Side-chain replacements in a minibinder against a molybdopterin synthase subunit

The surface this binder covers is a patch of beta strands and neighboring loops, where exposed aromatic and aliphatic side chains lie among charged groups and accessible backbone. It belongs to the sulfur carrier subunit of molybdopterin synthase from a TACK group archaeon. All structures and binding effects described here are computed predictions, and none has been measured.

The target sequence is: MKILVEVYGVLREIMGWKKMTYKVEDGLTVASLLDLILEEYPKARDVILEGGAVKDYVKVLIDGRDFRFIEGLKTKLRDGSVVSIFPPAGGG

The starting minibinder, 90 residues long, is: MIEKIKKVMRKYGVELIEEEYKGFDEDPDFLAFLQATLSAQLPDLKKAAELAREIFDAVIEYKGIKPGSKEYKEQKRVLEEFLRRLKRLQ

Predicted structure:
């Protein structure tokens, strides 16, 4: 299935793109998607995660709904899902 | 003024905290950030759509974006995509 990942703020500098289509296995979870991304872009790890959990001020949207309102990291993605990642406000 | 945006969001029970938006309010993606903020606090999808439209109007005013400009059309597209995504959740 295809997932569109949109990144914002400092994540754009780390990754070098604003939007990227990922071709992934059916039923991939948010956790597994993040693992894929952080394996490729390890510098994003400390931006997004703290102690293996998504930081409180990091927003991860699944088709415009915060993943915490669904099933959190266990949320299963669908073909055509749009995942949007907003880092914490920069340094300041 | 950012206070108008905060007032609109607070009407729907959504808080906009300076620590969260500082650095985004000058970013061209400020509208997308505000959509993310409301999505984190407002589970009612109908109210989320209503607030998204009011936030669009407030951002246009806050940034002085001229109706009919390329920038206005781009921001309108951002709003329409968000609303379309919300419909997919219903």
């Amino acid at each position: 299935m295809k997932i569109l990942v949109e990144v914002y703020g400092v994540l754009r500098e780390i990754m070098g793109w604003k939007k990227m289509t990922y071709k992934v296995e059916d039923g991939l979870t948010v956790a597994s998607l993040l693992d894929l991304i952080l394996e490729e872009y390890p510098k994003a790890r400390d931006v997004i995660l703290e102690g293996g959990a998504v930081k409180d001020y990091v927003k991860v949207l699944i088709d415009g709904r915060d993943f915490r309102f669904i099933e959190g990291l266990k949320t299963k993605l669908r073909d055509g899902s749009v995942v949007s990642i907003f880092p914490p406000a920069g340094g300041g | 003024m950012i206070e108008k945006i905060k007032k609109v969001m607070r009407k729907y029970g959504v808080e906009l905290i300076e620590e969260e938006y500082k650095g985004f309010d000058e970013d061209p993606d400020f509208l997308a950030f505000l959509q993310a903020t409301l999505s984190a606090q407002l589970p009612d999808l109908k109210k989320a759509a209503e607030l998204a439209r009011e936030i669009f109007d407030a951002v246009i005013e806050y940034k002085g974006i001229k109706p009919g400009s390329k920038e206005y059309k781009e921001q309108k597209r951002v709003l329409e995509e968000f609303l379309r995504r919300l419909k997919r959740l219903q």

Each design is built on the baseline, the best sequence so far, and compared with it. Replacements carry forward only when a design becomes the new baseline.

The first design combines F33I and R85K. Binder F33, in helix 2, rests on target F86, while binder R85, in helix 4, forms a salt bridge with target E6 and lies against target D63 and V82. The pair ranks far worse, and the model cannot place the binder reliably. Disturbing both helices may be too much, but the two effects cannot be separated here.

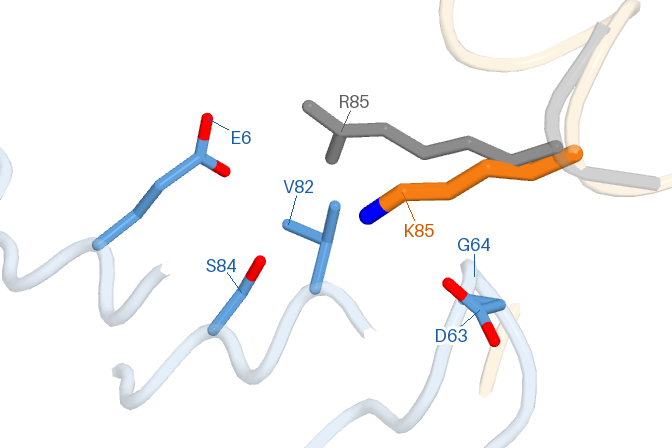
R85K laid onto the earlier design's pose, with the old side chain gray, the new one orange, and target residues including E6, D63 and V82 blue. The close-ups each come from a single predicted structure, whose polar contacts are dashed; only those that persist from model to model count as bonds in the text.

A32R replaces a helix 2 alanine that nestles against target Y8 and F86. Predicted affinity falls, and no dependable pose emerges. A long, charged side chain probably fits poorly where a methyl group meets aromatic rings.

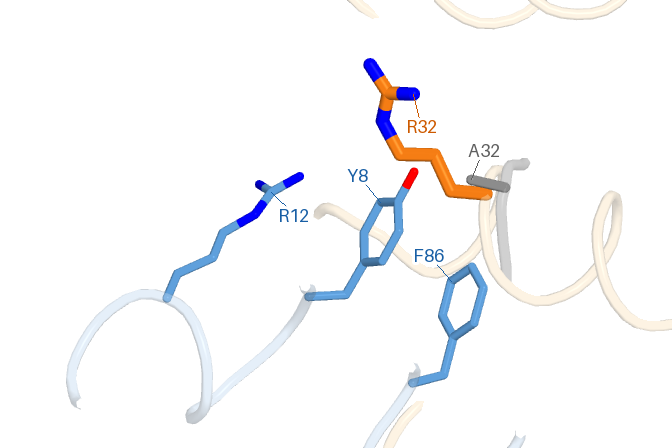
A32R with target Y8, R12 and F86.

E20L changes a binder loop glutamate that leans on target Y57. This design is predicted to bind much more weakly, and its placement is uncertain. Leucine could in principle also cover a tyrosine, so the loss suggests that the charge or polarity of glutamate matters.

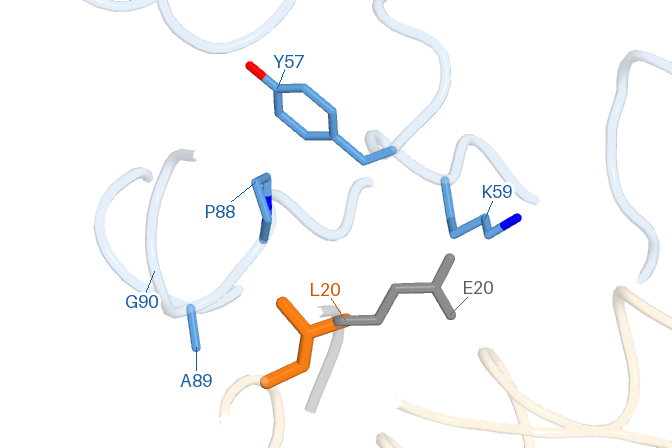
E20L with target Y57, K59 and P88.

Another design pairs E20L with K22H, changing both the contact with target Y57 and a binder loop lysine that only grazes target A89 and G90. It ranks far worse, again without a trustworthy pose. E20L alone could account for that, and the histidine evidently does not rescue it.

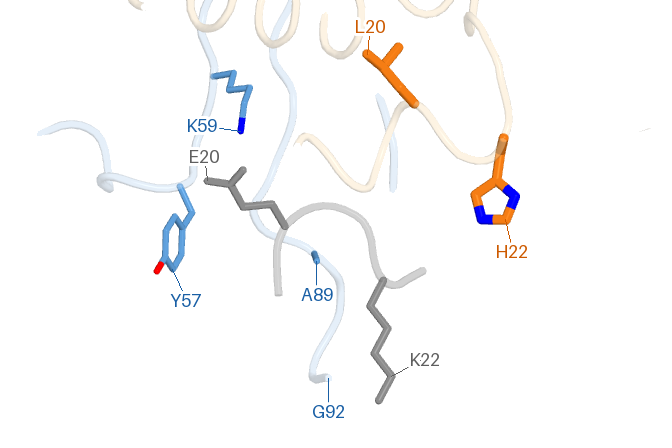
E20L and K22H laid onto the earlier design's pose, with target Y57, K59 and A89.

D29N and F33M come together. Binder D29, in a loop, touches target Y8 and forms a salt bridge with target R12, and binder F33 covers target F86. Predicted affinity is about unchanged. The binder adopts a different pose, with N29 on target F86 and M33 on target K59 and F86. The new packing may offset the lost salt bridge, so this says little about either replacement in the original pose.

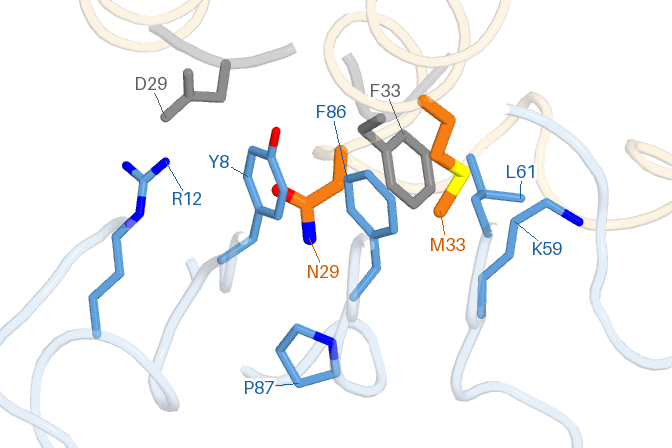
D29N and F33M with target Y8, R12, K59 and F86.

E19D shortens a binder loop residue that brushes target Y57 and A89. The design ranks level with the baseline. Aspartate retains only a faint contact with target A89, and keeping the charge at so peripheral a position probably disturbs little.

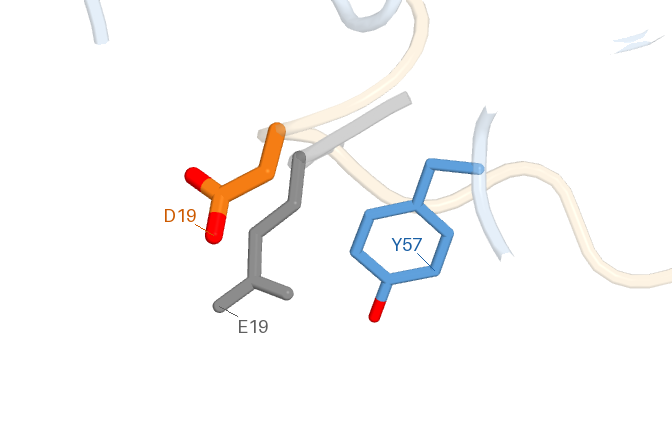
E19D with target Y57.

F24Y adds a hydroxyl to a binder loop ring that sits against target P87. The design is predicted to bind more tightly and becomes the baseline. Y24 hydrogen bonds to the backbone of target P87 and rests on target A89. Tyrosine likely suits this spot because it keeps a ring for packing while offering exposed backbone a polar partner.

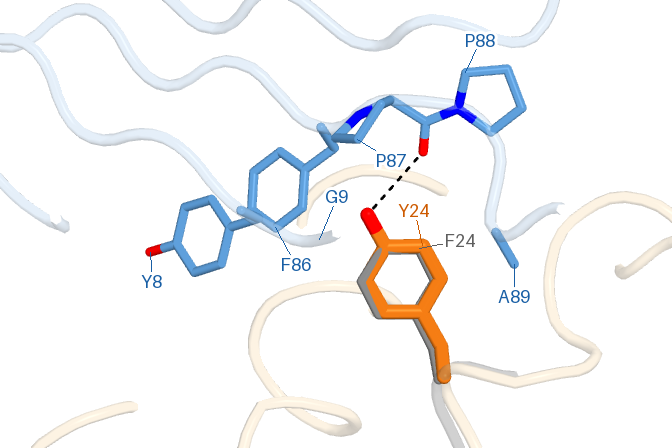
F24Y with target F86, P87, P88 and A89.

F56Q alters a helix 3 residue with no lasting contact with the target. The ranking hardly moves. Q56 also stays off the interface, and although binder T37 now meets target K59 and the backbone of binder L42 hydrogen bonds to target R65, these additions bring no clear benefit.

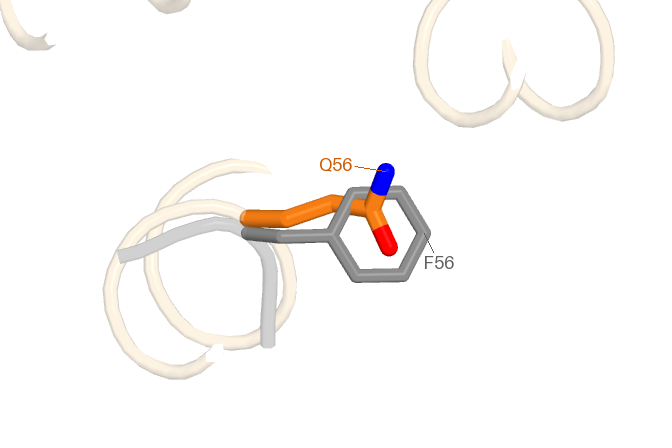
F56Q, with no target residue near enough to be drawn.

F33R puts a charge in place of the helix 2 ring that lies on target F86. By the model, this design is far less likely to bind, and it has no convincing pose. Since methionine is tolerated in a paired design, the position seems to favor nonpolar character, though the design containing isoleucine cautions that this may not be enough.

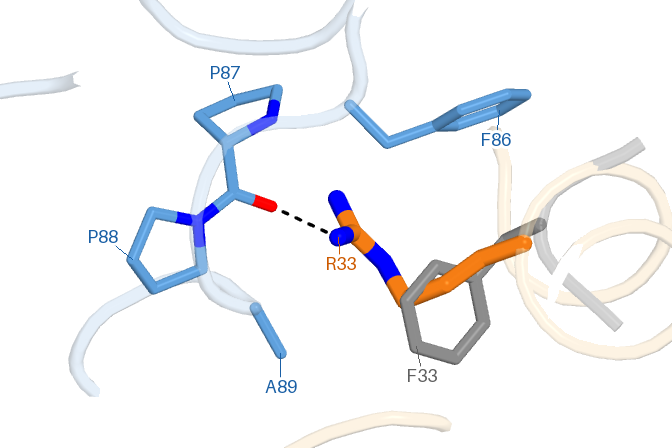
F33R with target F86, P87, P88 and A89.

L89N exchanges a helix 4 leucine that lies against target D63 and R65. Predicted affinity rises sharply, and the baseline now carries F24Y and L89N. Asparagine keeps the contact with target R65 and hydrogen bonds to the backbone of target D63. An amide is probably a better match than a hydrocarbon for this polar loop.

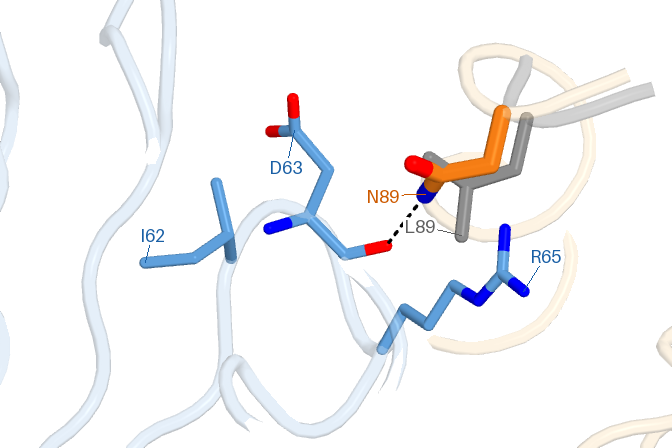
L89N with target I62, D63 and R65.

E19F places a ring at the binder loop position that now only skims target Y57. The design ranks far worse. Yet F19 packs against target Y57 and P88, and backbone hydrogen bonds join binder F19 to target G90 and binder E20 to target A89. These contacts do not explain the loss, although the tolerance for aspartate hints that an acidic residue is preferred.

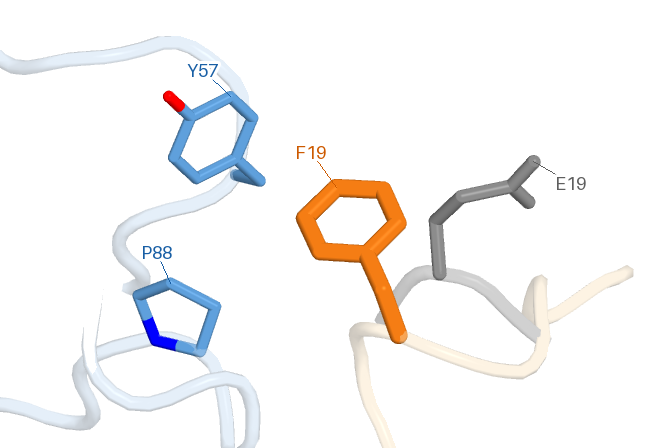
E19F with target Y57 and P88.

A36M enlarges a helix 2 alanine tucked among target K59, L61 and F86. Predicted affinity falls steeply, and the model finds no reliable arrangement for the complex. There is probably room for little more than a methyl group, so methionine would push the helix away from the strands.

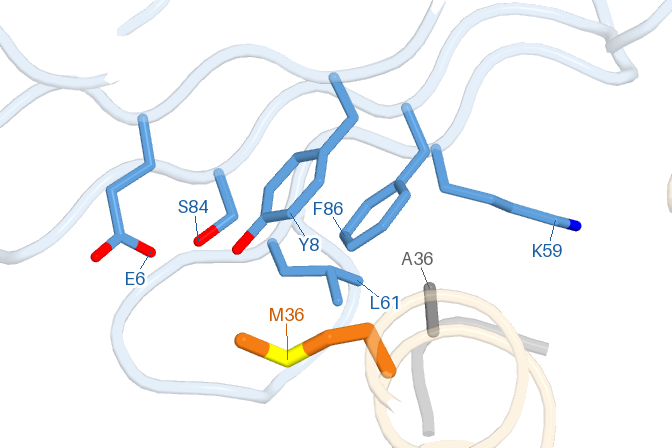
A36M with target K59, L61, S84 and F86.

A40S adds a hydroxyl one turn farther along helix 2, where alanine currently touches target K59. This design is predicted to bind about as tightly as the baseline. Serine lies against target D66 instead, suggesting that either small side chain can sit between these charged neighbors.

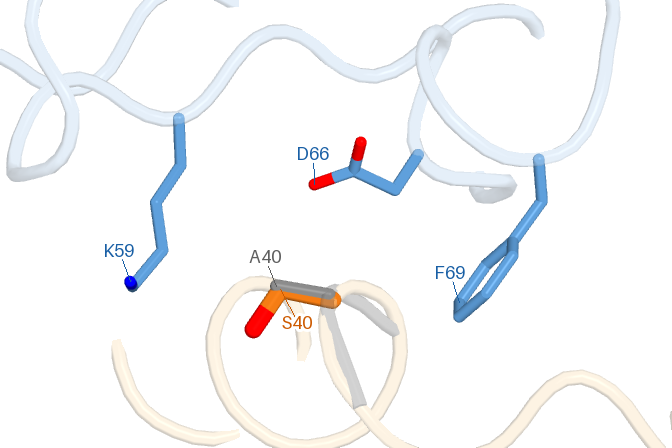
A40S with target K59, D66 and F69.

E20W and A40Y introduce two large aromatics. In the baseline, binder E20 rests on target Y57 and forms a salt bridge with target K59, which binder A40 also touches. The result ranks far worse. The pose changes: W20 lies on target L61, D66 and F69 and hydrogen bonds through its backbone to target K59, while Y40 packs against and hydrogen bonds to target R65. Losing the acid would fit the E20L result, but added bulk at either site may also contribute.

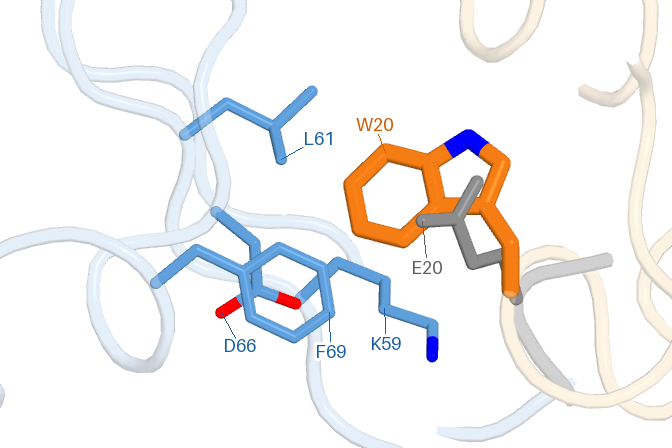
E20W, with the old binder laid onto the new pose, beside target K59, L61, D66 and F69.

L45D and R85H change a helix 3 leucine that contacts target R65 and the arginine that engages target E6, D63 and V82. The model makes this design much less likely to bind. D45 has no persistent partner, and H85 keeps only target D63. Binder A32 also loses target Y8, and binder F82 and L86 lose target G64. The interface appears to loosen broadly, and either replacement could be responsible.

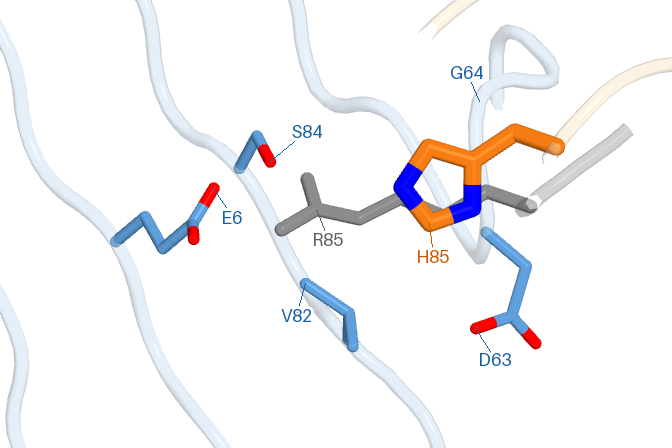
R85H with target E6, D63, G64 and V82.

R85K now appears alone, at the arginine that pairs with target E6 and lies on target D63 and V82. It is predicted to bind more weakly. Lysine keeps those contacts and adds target G64, but binder L45 parts from target R65. The broad guanidinium group of arginine may supply a geometry that positive charge alone does not.

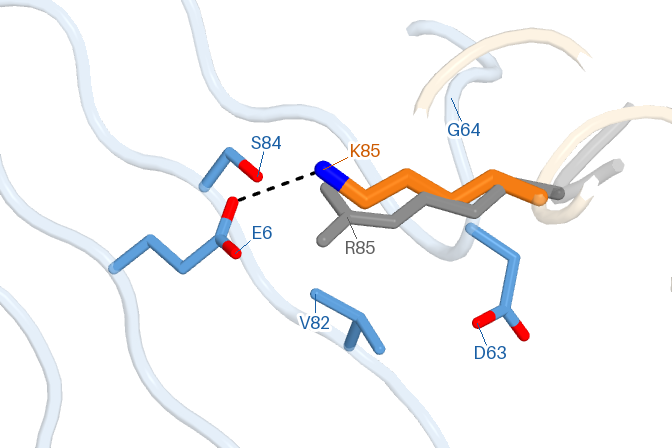
R85K with target E6, D63, G64 and V82.

A48I and L51A change two helix 3 residues, neither in regular contact with the target. The design ranks better, and both replacements join the baseline. I48 just reaches target R65, A51 stays off the interface, and binder N89 gains a hydrogen bond to the backbone of target I62. Repacking within the binder may seat helix 4 more favorably, though neither replacement can be credited alone.

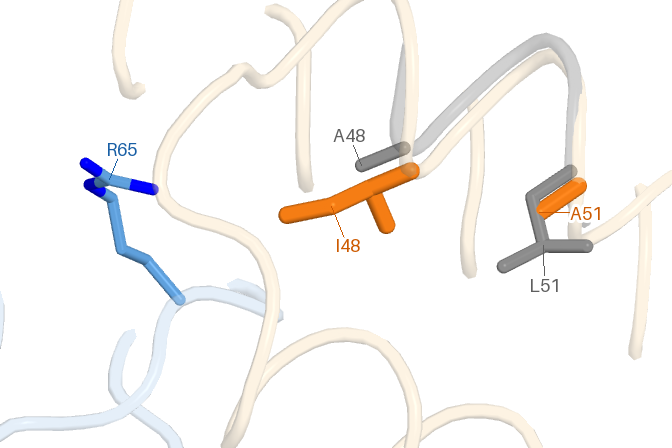
A48I and L51A with target R65.

The best design overall carries F24Y, A48I, L51A and L89N. It ranks far better than the start, and its interface is predicted with confidence. Its sequence is: MIEKIKKVMRKYGVELIEEEYKGYDEDPDFLAFLQATLSAQLPDLKKIAEAAREIFDAVIEYKGIKPGSKEYKEQKRVLEEFLRRLKRNQ

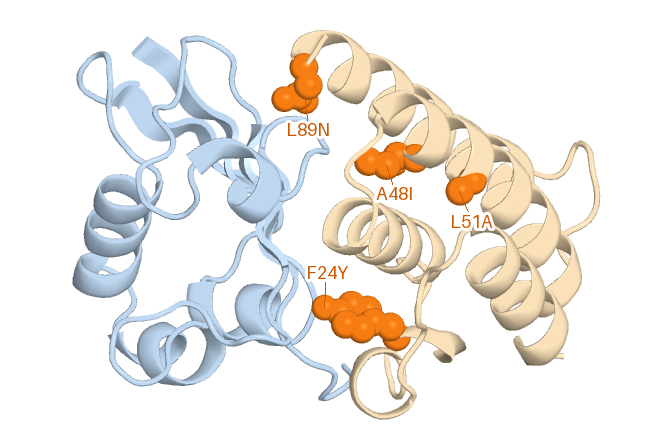
The whole final complex, with the target pale blue, the binder pale orange, and the side chains that differ from the start as orange spheres.

The predictions favor a binder that fits closely over target Y8, L61 and F86, using alanines at binder positions 32 and 36 and a nonpolar side chain such as phenylalanine at 33. Position 40 accepts alanine or serine. Around this center, they favor side chains that hydrogen bond to the target's backbone: tyrosine at binder position 24 for target P87, and asparagine at 89 for target I62 and D63. Isoleucine at 48 together with alanine at 51 appears to help indirectly.

Salt bridges complete the modelled interface, joining binder E20 to target K59, binder R85 to target E6, binder D29 to target R12, and binder R88 to target D63. The evidence is clearest for keeping E20 and R85, since D29 is changed only in a neutral pair and R88 is never varied. The changes to avoid in the binder, by these predictions, are bulk at 32 or 36, arginine at 33, hydrophobic replacements for the acids at 19 and 20, and even a conservative lysine at 85.